# Mutating a minibinder against adenosylcobinamide kinase

The target is adenosylcobinamide kinase/adenosylcobinamide-phosphate guanylyltransferase from Lysinibacillus.

Target sequence: MHVFIGGAYNGKTAYVERLLKDDHYTIIDGELPDVAPDCDALIIKNLEQWLVKRNLEEDEAIIHHILTTLKSLEKNCVVYMIVTDMGRGVVPMEKQARLLRDTCGRLYQALFAEAQQVNRIWYGIAERIK

Starting minibinder: MDPQTARFAAVFYSKSEAQKERERRNAPEARASLYYILKDLAGQSPEEVDRRIARFDYFVRVVAFGLPN

This is the structural model for those sequences.
Amino acid sequence: MHVFIGGAYNGKTAYVERLLKDDHYTIIDGELPDVAPDCDALIIKNLEQWLVKRNLEEDEAIIHHILTTLKSLEKNCVVYMIVTDMGRGVVPMEKQARLLRDTCGRLYQALFAEAQQVNRIWYGIAERIK
Amino acid sequence: MDPQTARFAAVFYSKSEAQKERERRNAPEARASLYYILKDLAGQSPEEVDRRIARFDYFVRVVAFGLPN
């Protein structure tokens, strides 16, 4: 699995699409797929939109489910995770937004541990982290 | 200049003046983001975090702002 992290509008998706321009790839936006589509590469982005619909007080089970699903998807295609950096700025006042920020932080740590490569994207510029 | 900074400089210099100015304005937030990613998400050693942050600071100061090192 390859992870791409950066702020919103830093060109993460465009960067990954350029890497895969000659490949058959599918983009899944805001969802966690249960089965791999028919493609060589699978781009999963905006997973926080799926995550916000979960009971975030049980985030350990949710994170385990995500990792298990991603490992299953990798049996059939190369997985590219595009994630937004959420660990900066003012701590949200609303409980649900705090839970989402904290859950994303723990999820991203687990993704970084499982990933073969982690790249930070800043205005179309990639820096290898792992 | 190390090879990674040189690559970043080449990409930065190819951008429009409006894009360069946007990146200059966002540099403090990009620095905080990098620190969080290295330290909290990747669990890098303090020495590795400091080294990569120093490299980013050099890029911002010397390349983005054209200031003496």
């Amino acid at each position: 699995m390859h992870v791409f992290i950066g702020g919103a509008y830093n060109g993460k998706t465009a960067y990954v699409e350029r890497l895969l321009k000659d490949d058959h790839y599918t983009i899944i936006d805001g969802e966690l797929p249960d089965v791999a589509p028919d493609c060589d590469a699978l781009i999963i982005k905006n997973l926080e939109q799926w995550l916000v619909k979960r009971n975030l007080e049980e985030d350990e089970a949710i994170i385990h489910h995500i990792l298990t699903t991603l490992k299953s998807l990798e049996k059939n295609c190369v997985v590219y995770m595009i994630v937004t950096d959420m660990g900066r700025g003012v701590v949200p006042m609303e409980k649900q937004a705090r839970l989402l920020r904290d859950t994303c932080g723990r999820l991203y740590q687990a993704l970084f541990a499982e990933a073969q490569q982690v790249n930070r994207i800043w205005y179309g510029i990639a820096e290898r982290i792992k | 200049m190390d090879p990674q900074t040189a690559r970043f400089a080449a990409v930065f210099y190819s951008k429009s003046e409006a894009q360069k100015e946007r990146e200059r304005r966002n540099a403090p937030e990009a620095r905080a983001s990098l620190y969080y990613i290295l330290k909290d998400l990747a669990g890098q050693s303090p020495e590795e975090v400091d080294r990569r942050i120093a490299r980013f600071d050099y890029f911002v100061r010397v390349v983005a702002f054209g200031l003496p090192n």

Every structure and every effect on binding described here is computed rather than measured.

## Round 1: R22E/Q44H

We begin with R22E/Q44H in the binder, and the pair is predicted to be helpful. Position 22, in helix 2, rests against target Y123 with either charge. In the binder's loop, Q44 only grazes target I129, whereas H44 hydrogen-bonds to its backbone. That bond is a plausible source of the gain, although the mutations arrive together. Both go forward into the current lead.

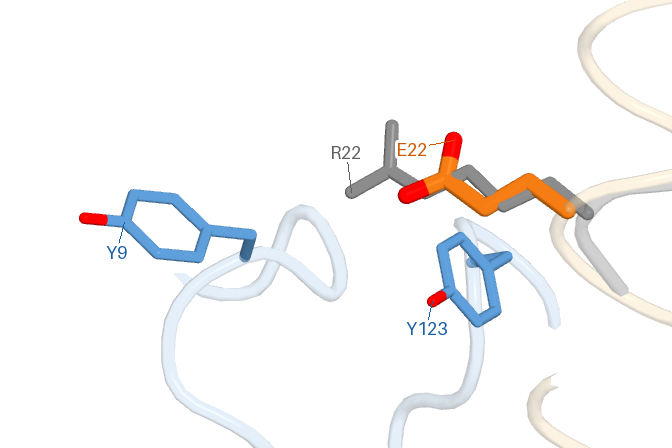
R22E beside target Y9 and Y123, with the old side chain in gray, the new one in orange and target residues in blue. Dashes in these pictures mark polar contacts in a single prediction; the text follows the consensus of the predictions, so the two can differ.

## Round 2: L34Q

L34Q, in helix 2, is predicted to bind far more weakly. The leucine lies against target R120; with glutamine, the binder has no reliable modelled placement, so we cannot read new contacts. Perhaps a polar amide is a poor partner for the hydrocarbon stretch of that arginine. We keep L34.

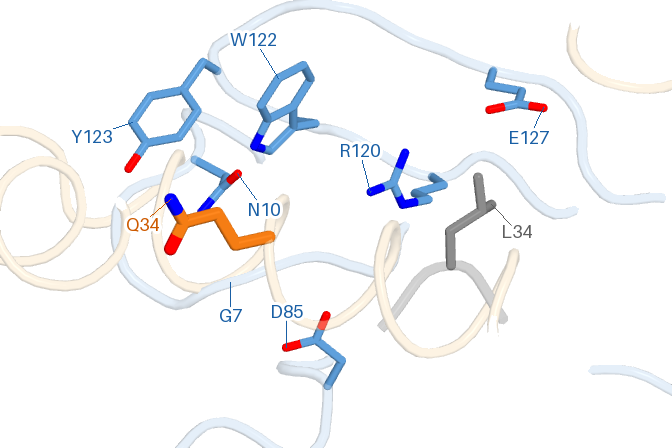
L34Q, overlaid on the earlier design's pose, amid target residues including D85, R120, W122 and E127.

## Round 3: R7V

With R7V in helix 1, the modelled interaction gets weaker. The arginine only brushes target A126, and valine settles against target I125. Meanwhile, binder F8 loses target A126 and E127, and binder L41 loses target G105. A new hydrophobic contact apparently fails to repay the packing lost elsewhere, and R7 stays.

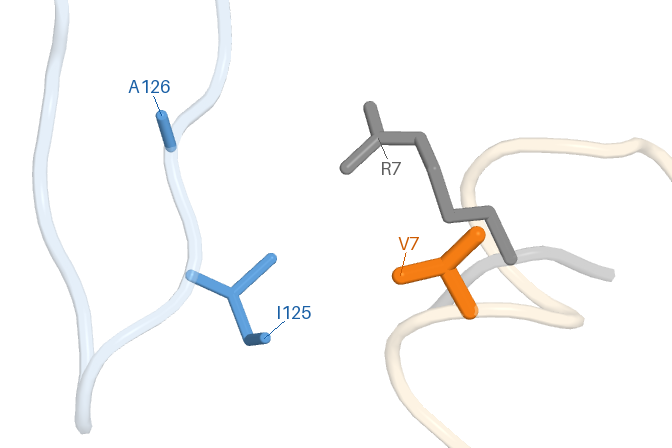
R7V next to target I125 and A126.

## Round 4: E23F

E23F, in helix 2, gives a better predicted binder. Both side chains touch target W122 and Y123, but a phenyl ring probably suits these aromatic neighbors better than a carboxylate, which prefers water. Around it, binder F8 gains target W122 and loses A126, binder N26 switches its hydrogen bond from target W122 to Y123, and binder K15 loses its bond to the Y123 backbone. F23 joins the current lead.

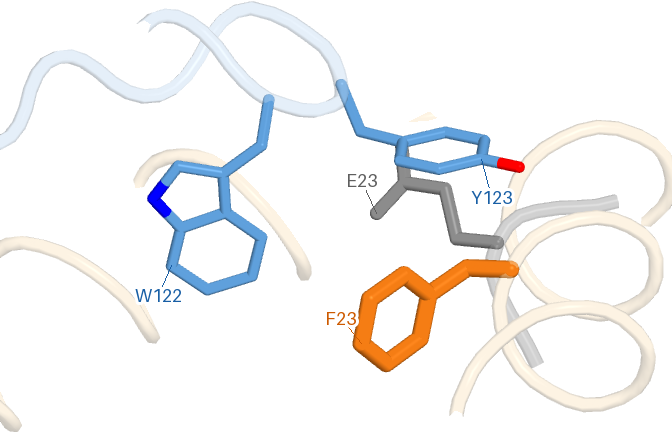
E23F alongside target W122 and Y123.

## Round 5: F8I/K15R

F8I/K15R brings a large predicted loss. In helix 1, F8 spans target W122, I125 and E127; isoleucine exchanges E127 for Y123. In the following loop, R15 leans on target Y123, which lysine only skims. Binder V11 shifts from target I125 to Y123, binder E22 leaves Y123, and binder R7 loses its hydrogen bond to the target A126 backbone. Helix 1 seems to sit differently, but we cannot divide the blame, and neither mutation is kept.

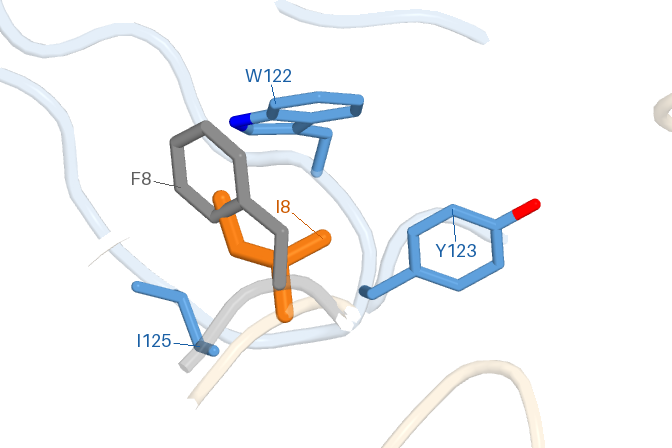
F8I with target W122, Y123 and I125, the old binder superimposed on the new pose.

## Round 6: K15N

The K15N variant is predicted to bind more tightly. Lysine makes only glancing contact with target Y123 and G124, while asparagine hydrogen-bonds to the Y123 backbone. Its short amide may simply fit the gap between these loops. Binder V11 also gains target G124 and binder F59 gains target I125, although binder N26 loses its bond to Y123 and binder H44 loses its packing against target I129. We carry N15 forward.

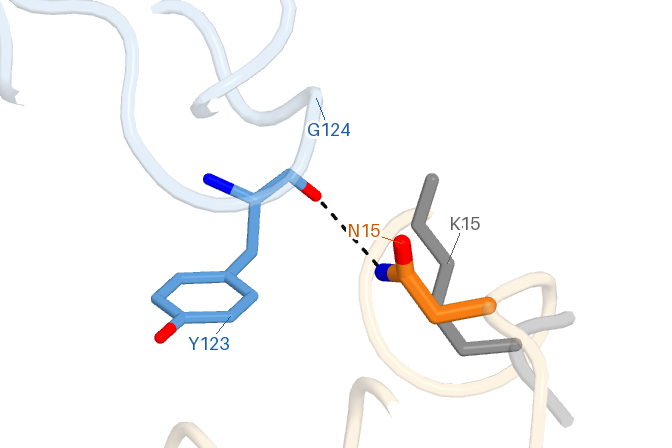
K15N near target Y123 and G124.

## Round 7: L34Y/F56W

L34Y/F56W is predicted to be harmful. Binder Y34 keeps target R120 and adds packing and a hydrogen bond with target E127. In helix 3, W56 meets target W122 as phenylalanine does. Other contacts appear at target Y123 and Q109, but binder A30 loses its backbone hydrogen bond to R120, and binder I37 loses target R120 and I129. Extra bulk may be displacing useful neighbors, so the current lead stands.

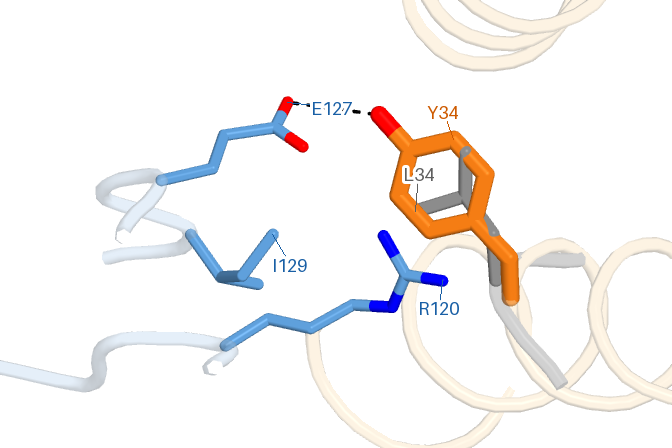
L34Y among target R120, E127 and I129.

## Round 8: Y36R/R55E

Y36R/R55E is predicted to be harmless, with no real gain either. In helix 2, Y36 hardly reaches target D85 and G105, whereas arginine forms a salt bridge with D85 and touches target G87. In helix 3, E55 gives up the arginine's salt bridge to target E127 and finds no lasting partner. The effects may cancel, or both may be small. We adopt neither.

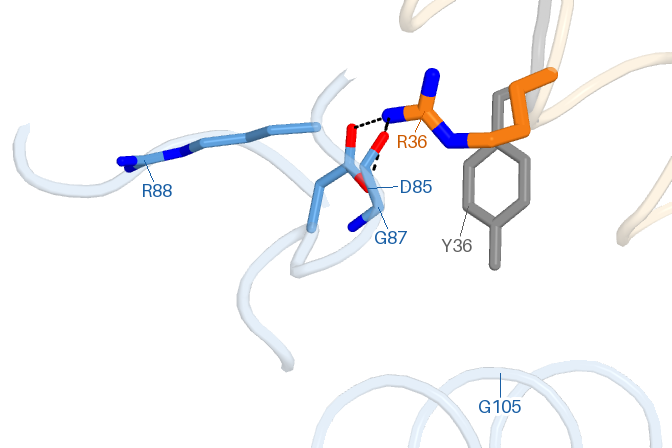
Y36R with target D85, G87, R88 and G105.

## Round 9: F23L

F23L makes a poorer predicted binder. Leucine still contacts target W122 and Y123, but W122 loses binder F8 and picks up binder A30. Hydrophobicity alone seems insufficient here: the flat phenyl ring may help organize the aromatic cluster around the tryptophan. F23 remains.

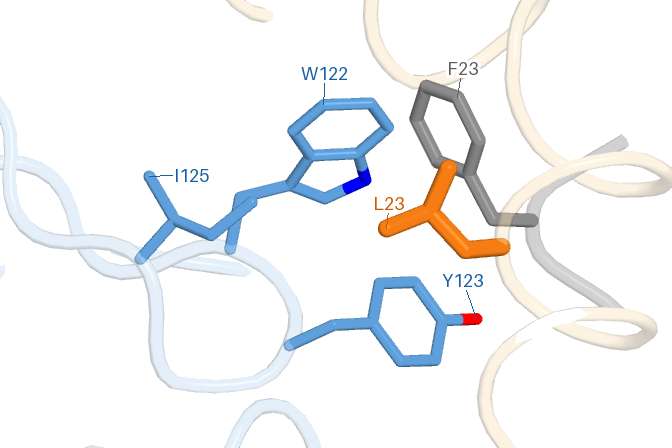
F23L beside target W122, Y123 and I125.

## Round 10: L34W

L34W comes out as a predicted loss. Tryptophan extends beyond target R120 to E127 and I129, and binder H44 regains packing against I129. However, binder I37 loses R120 and I129, and binder L38 loses I129 too. As with tyrosine, a large ring appears to make its contacts at its neighbors' expense. We stay with leucine.

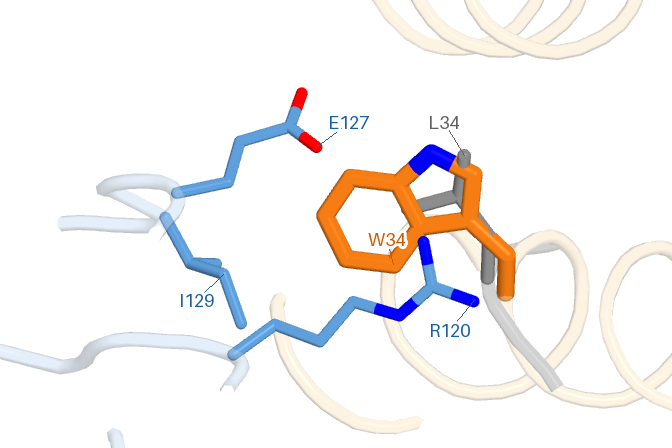
L34W with target R120, E127 and I129.

## Round 11: E22K

E22K leaves the modelled interaction essentially unchanged. Lysine lies along target Y123 just as glutamate does, suggesting that charge matters little here. This also points, indirectly, to H44 as the useful half of round 1. The current lead keeps E22.

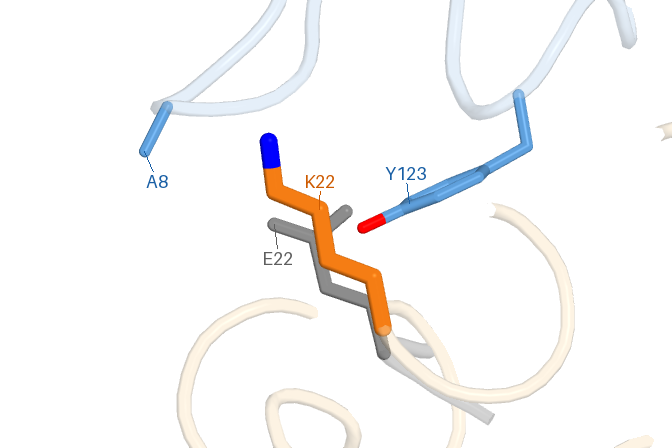
E22K near target A8 and Y123.

## Round 12: F8V

With F8V, the design is predicted to bind much more weakly. Valine retains target W122 and I125 but no longer reaches E127, and binder F59 loses I125. This single mutation isolates position 8, where a small branched side chain apparently cannot replace the ring's broad surface. F8 is retained.

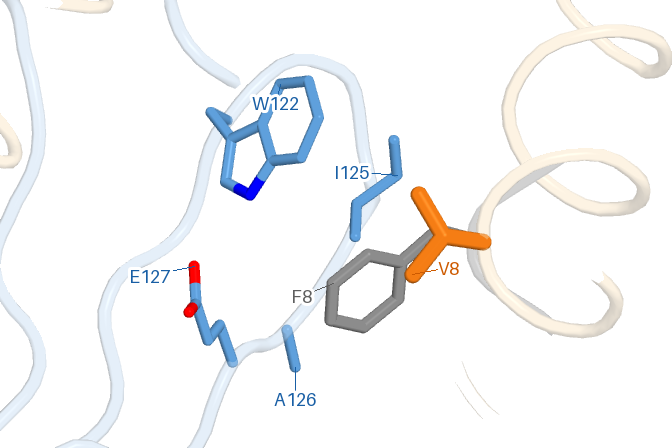
F8V facing target W122, I125, A126 and E127.

## Round 13: F23Y

F23Y is predicted to be very harmful, though it adds only a hydroxyl. Tyrosine stays against target Y123 and hydrogen-bonds to its backbone, while binder N15 loses its own bond there. Binder positions 23 and 8 both lose target W122. Binder N26 gains a bond to Y123 and binder A30 touches W122, evidently without compensating. Satisfying the hydroxyl may pull the ring out of the aromatic cluster, and we keep phenylalanine.

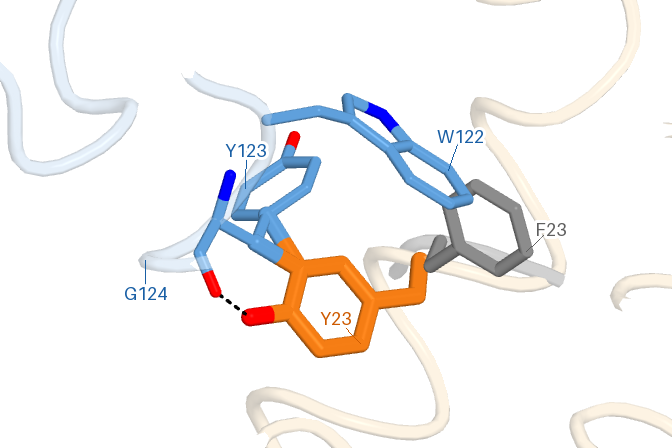
F23Y next to target W122, Y123 and G124.

## Round 14: F8M/S33K

The modelled interaction weakens with F8M/S33K. Methionine holds target W122 and I125 but misses E127, as isoleucine and valine do. In helix 2, S33 hydrogen-bonds to target D85; lysine merely rests against it, with no salt bridge despite the opposite charges. Binder I37 also gains contact with D85. Either mutation could account for the loss, and both are dropped.

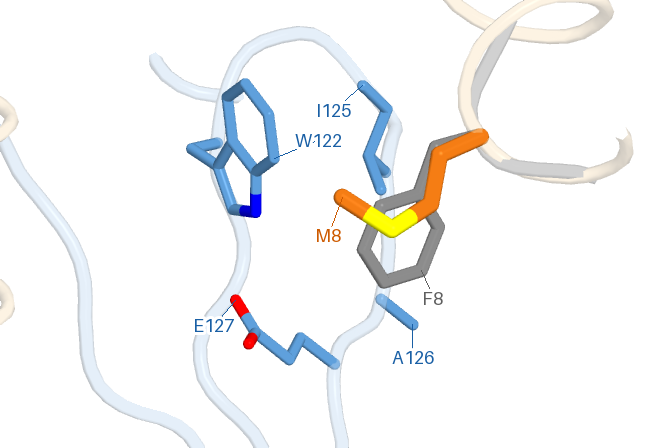
F8M with target W122, I125, A126 and E127.

## Round 15: L41K/R52D

L41K/R52D yields a far poorer predicted binder. In the current lead, L41 of helix 2 nestles against G105, Y108 and F112 on a target helix. R52 of helix 3 forms a salt bridge with target E127 and a hydrogen bond to the target R128 backbone. The variant cannot be placed with confidence. A charge on a hydrophobic patch and an acid facing another acid are both plausible causes, and we take neither forward.

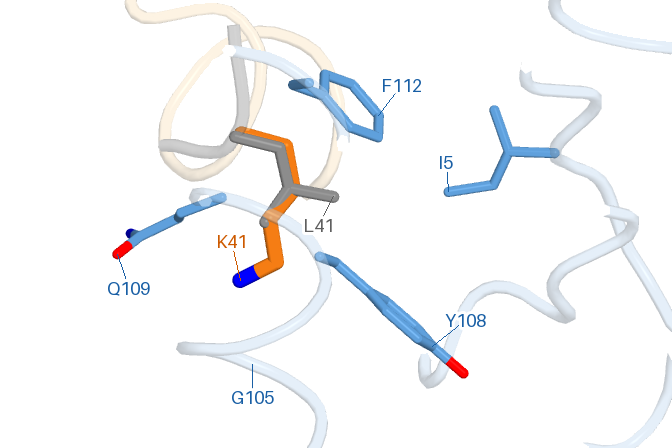
L41K among target I5, G105, Y108, Q109 and F112.

## Round 16: F8M/H44L

For F8M/H44L, the predicted loss is large. Binder M8 again lacks the contact with target E127. Leucine's side chain cannot make the histidine's hydrogen bond to the target I129 backbone, and it only skims that residue. The drop exceeds that in round 14, which is consistent with a useful H44 bond, though neither round tests F8M alone. The current lead is unchanged.

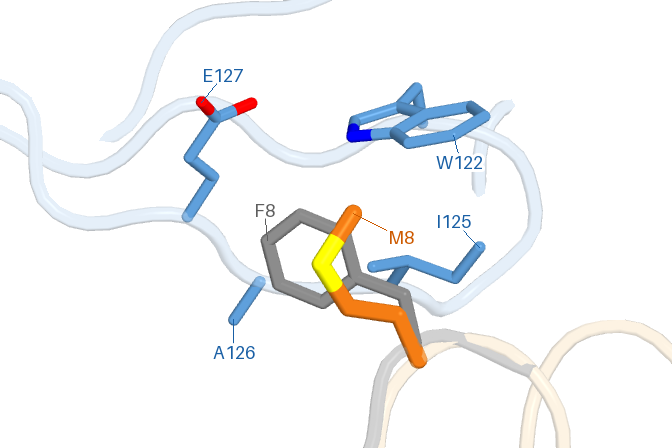
F8M beside target W122, I125, A126 and E127.

## Round 17: E22G/L34A

The E22G/L34A variant is predicted to bind more weakly. Glycine scarcely reaches target Y123, and alanine nearly loses target R120. Binder I37 gains target D85 but loses I129, while binder A30's backbone bond to R120 and binder R55's salt bridge to target E127 disappear. Reduced packing may be responsible, as may glycine's tendency to loosen a helix. Both mutations are set aside.

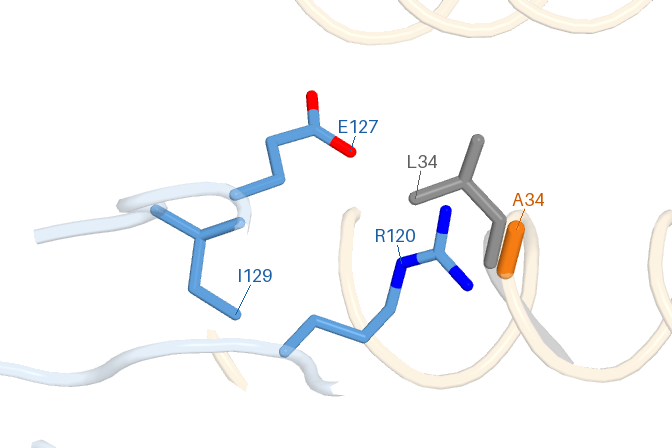
L34A near target R120, E127 and I129.

## The final design: K15N/R22E/E23F/Q44H

The best design overall is the lead from round 6. It is predicted to bind far more tightly than the starting minibinder, and its interface is modelled with confidence.

Final sequence: MDPQTARFAAVFYSNSEAQKEEFRRNAPEARASLYYILKDLAGHSPEEVDRRIARFDYFVRVVAFGLPN

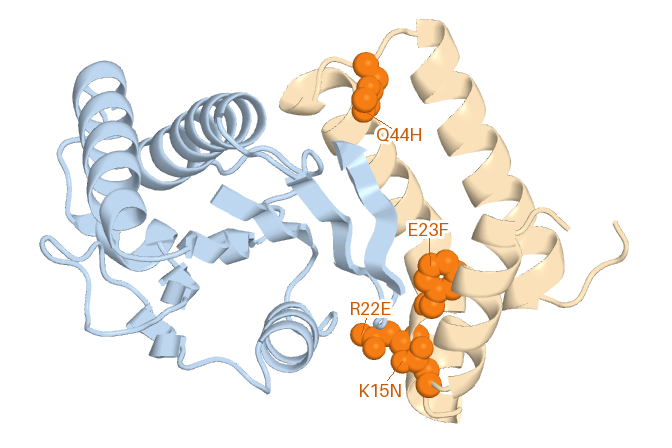
The whole final complex, with the target in pale blue, the binder in pale orange and the K15N/R22E/E23F/Q44H side chains as orange spheres.

So what does this target want? Around target W122, Y123 and I125, the predictions favor an aromatic cluster, with phenylalanine at binder positions 8 and 23, accompanied by V11, F56 and F59. Along helix 2, they favor medium-sized hydrophobic side chains: L34 against target R120, I37 and L38 at target I129, and L41 against target Y108 and F112.

In the binder's loops, they favor side chains that hydrogen-bond to the target backbone: N15 to Y123 and, on less direct evidence, H44 to I129. The best design also keeps binder S33 bonded to target D85, and binder R52 and R55 paired with target E127, although none of these is tested alone. Binder position 22 accepts either charge.

The predictions argue against replacing the ring at binder position 8 or 23, adding a hydroxyl at 23, and putting a polar or bulky residue at 34. Paired mutations also caution against trimming 22 and 34 together, or combining a charge at 41 with an acid at 52. Above all, they favor judging each new contact by what its neighbors give up to make room for it.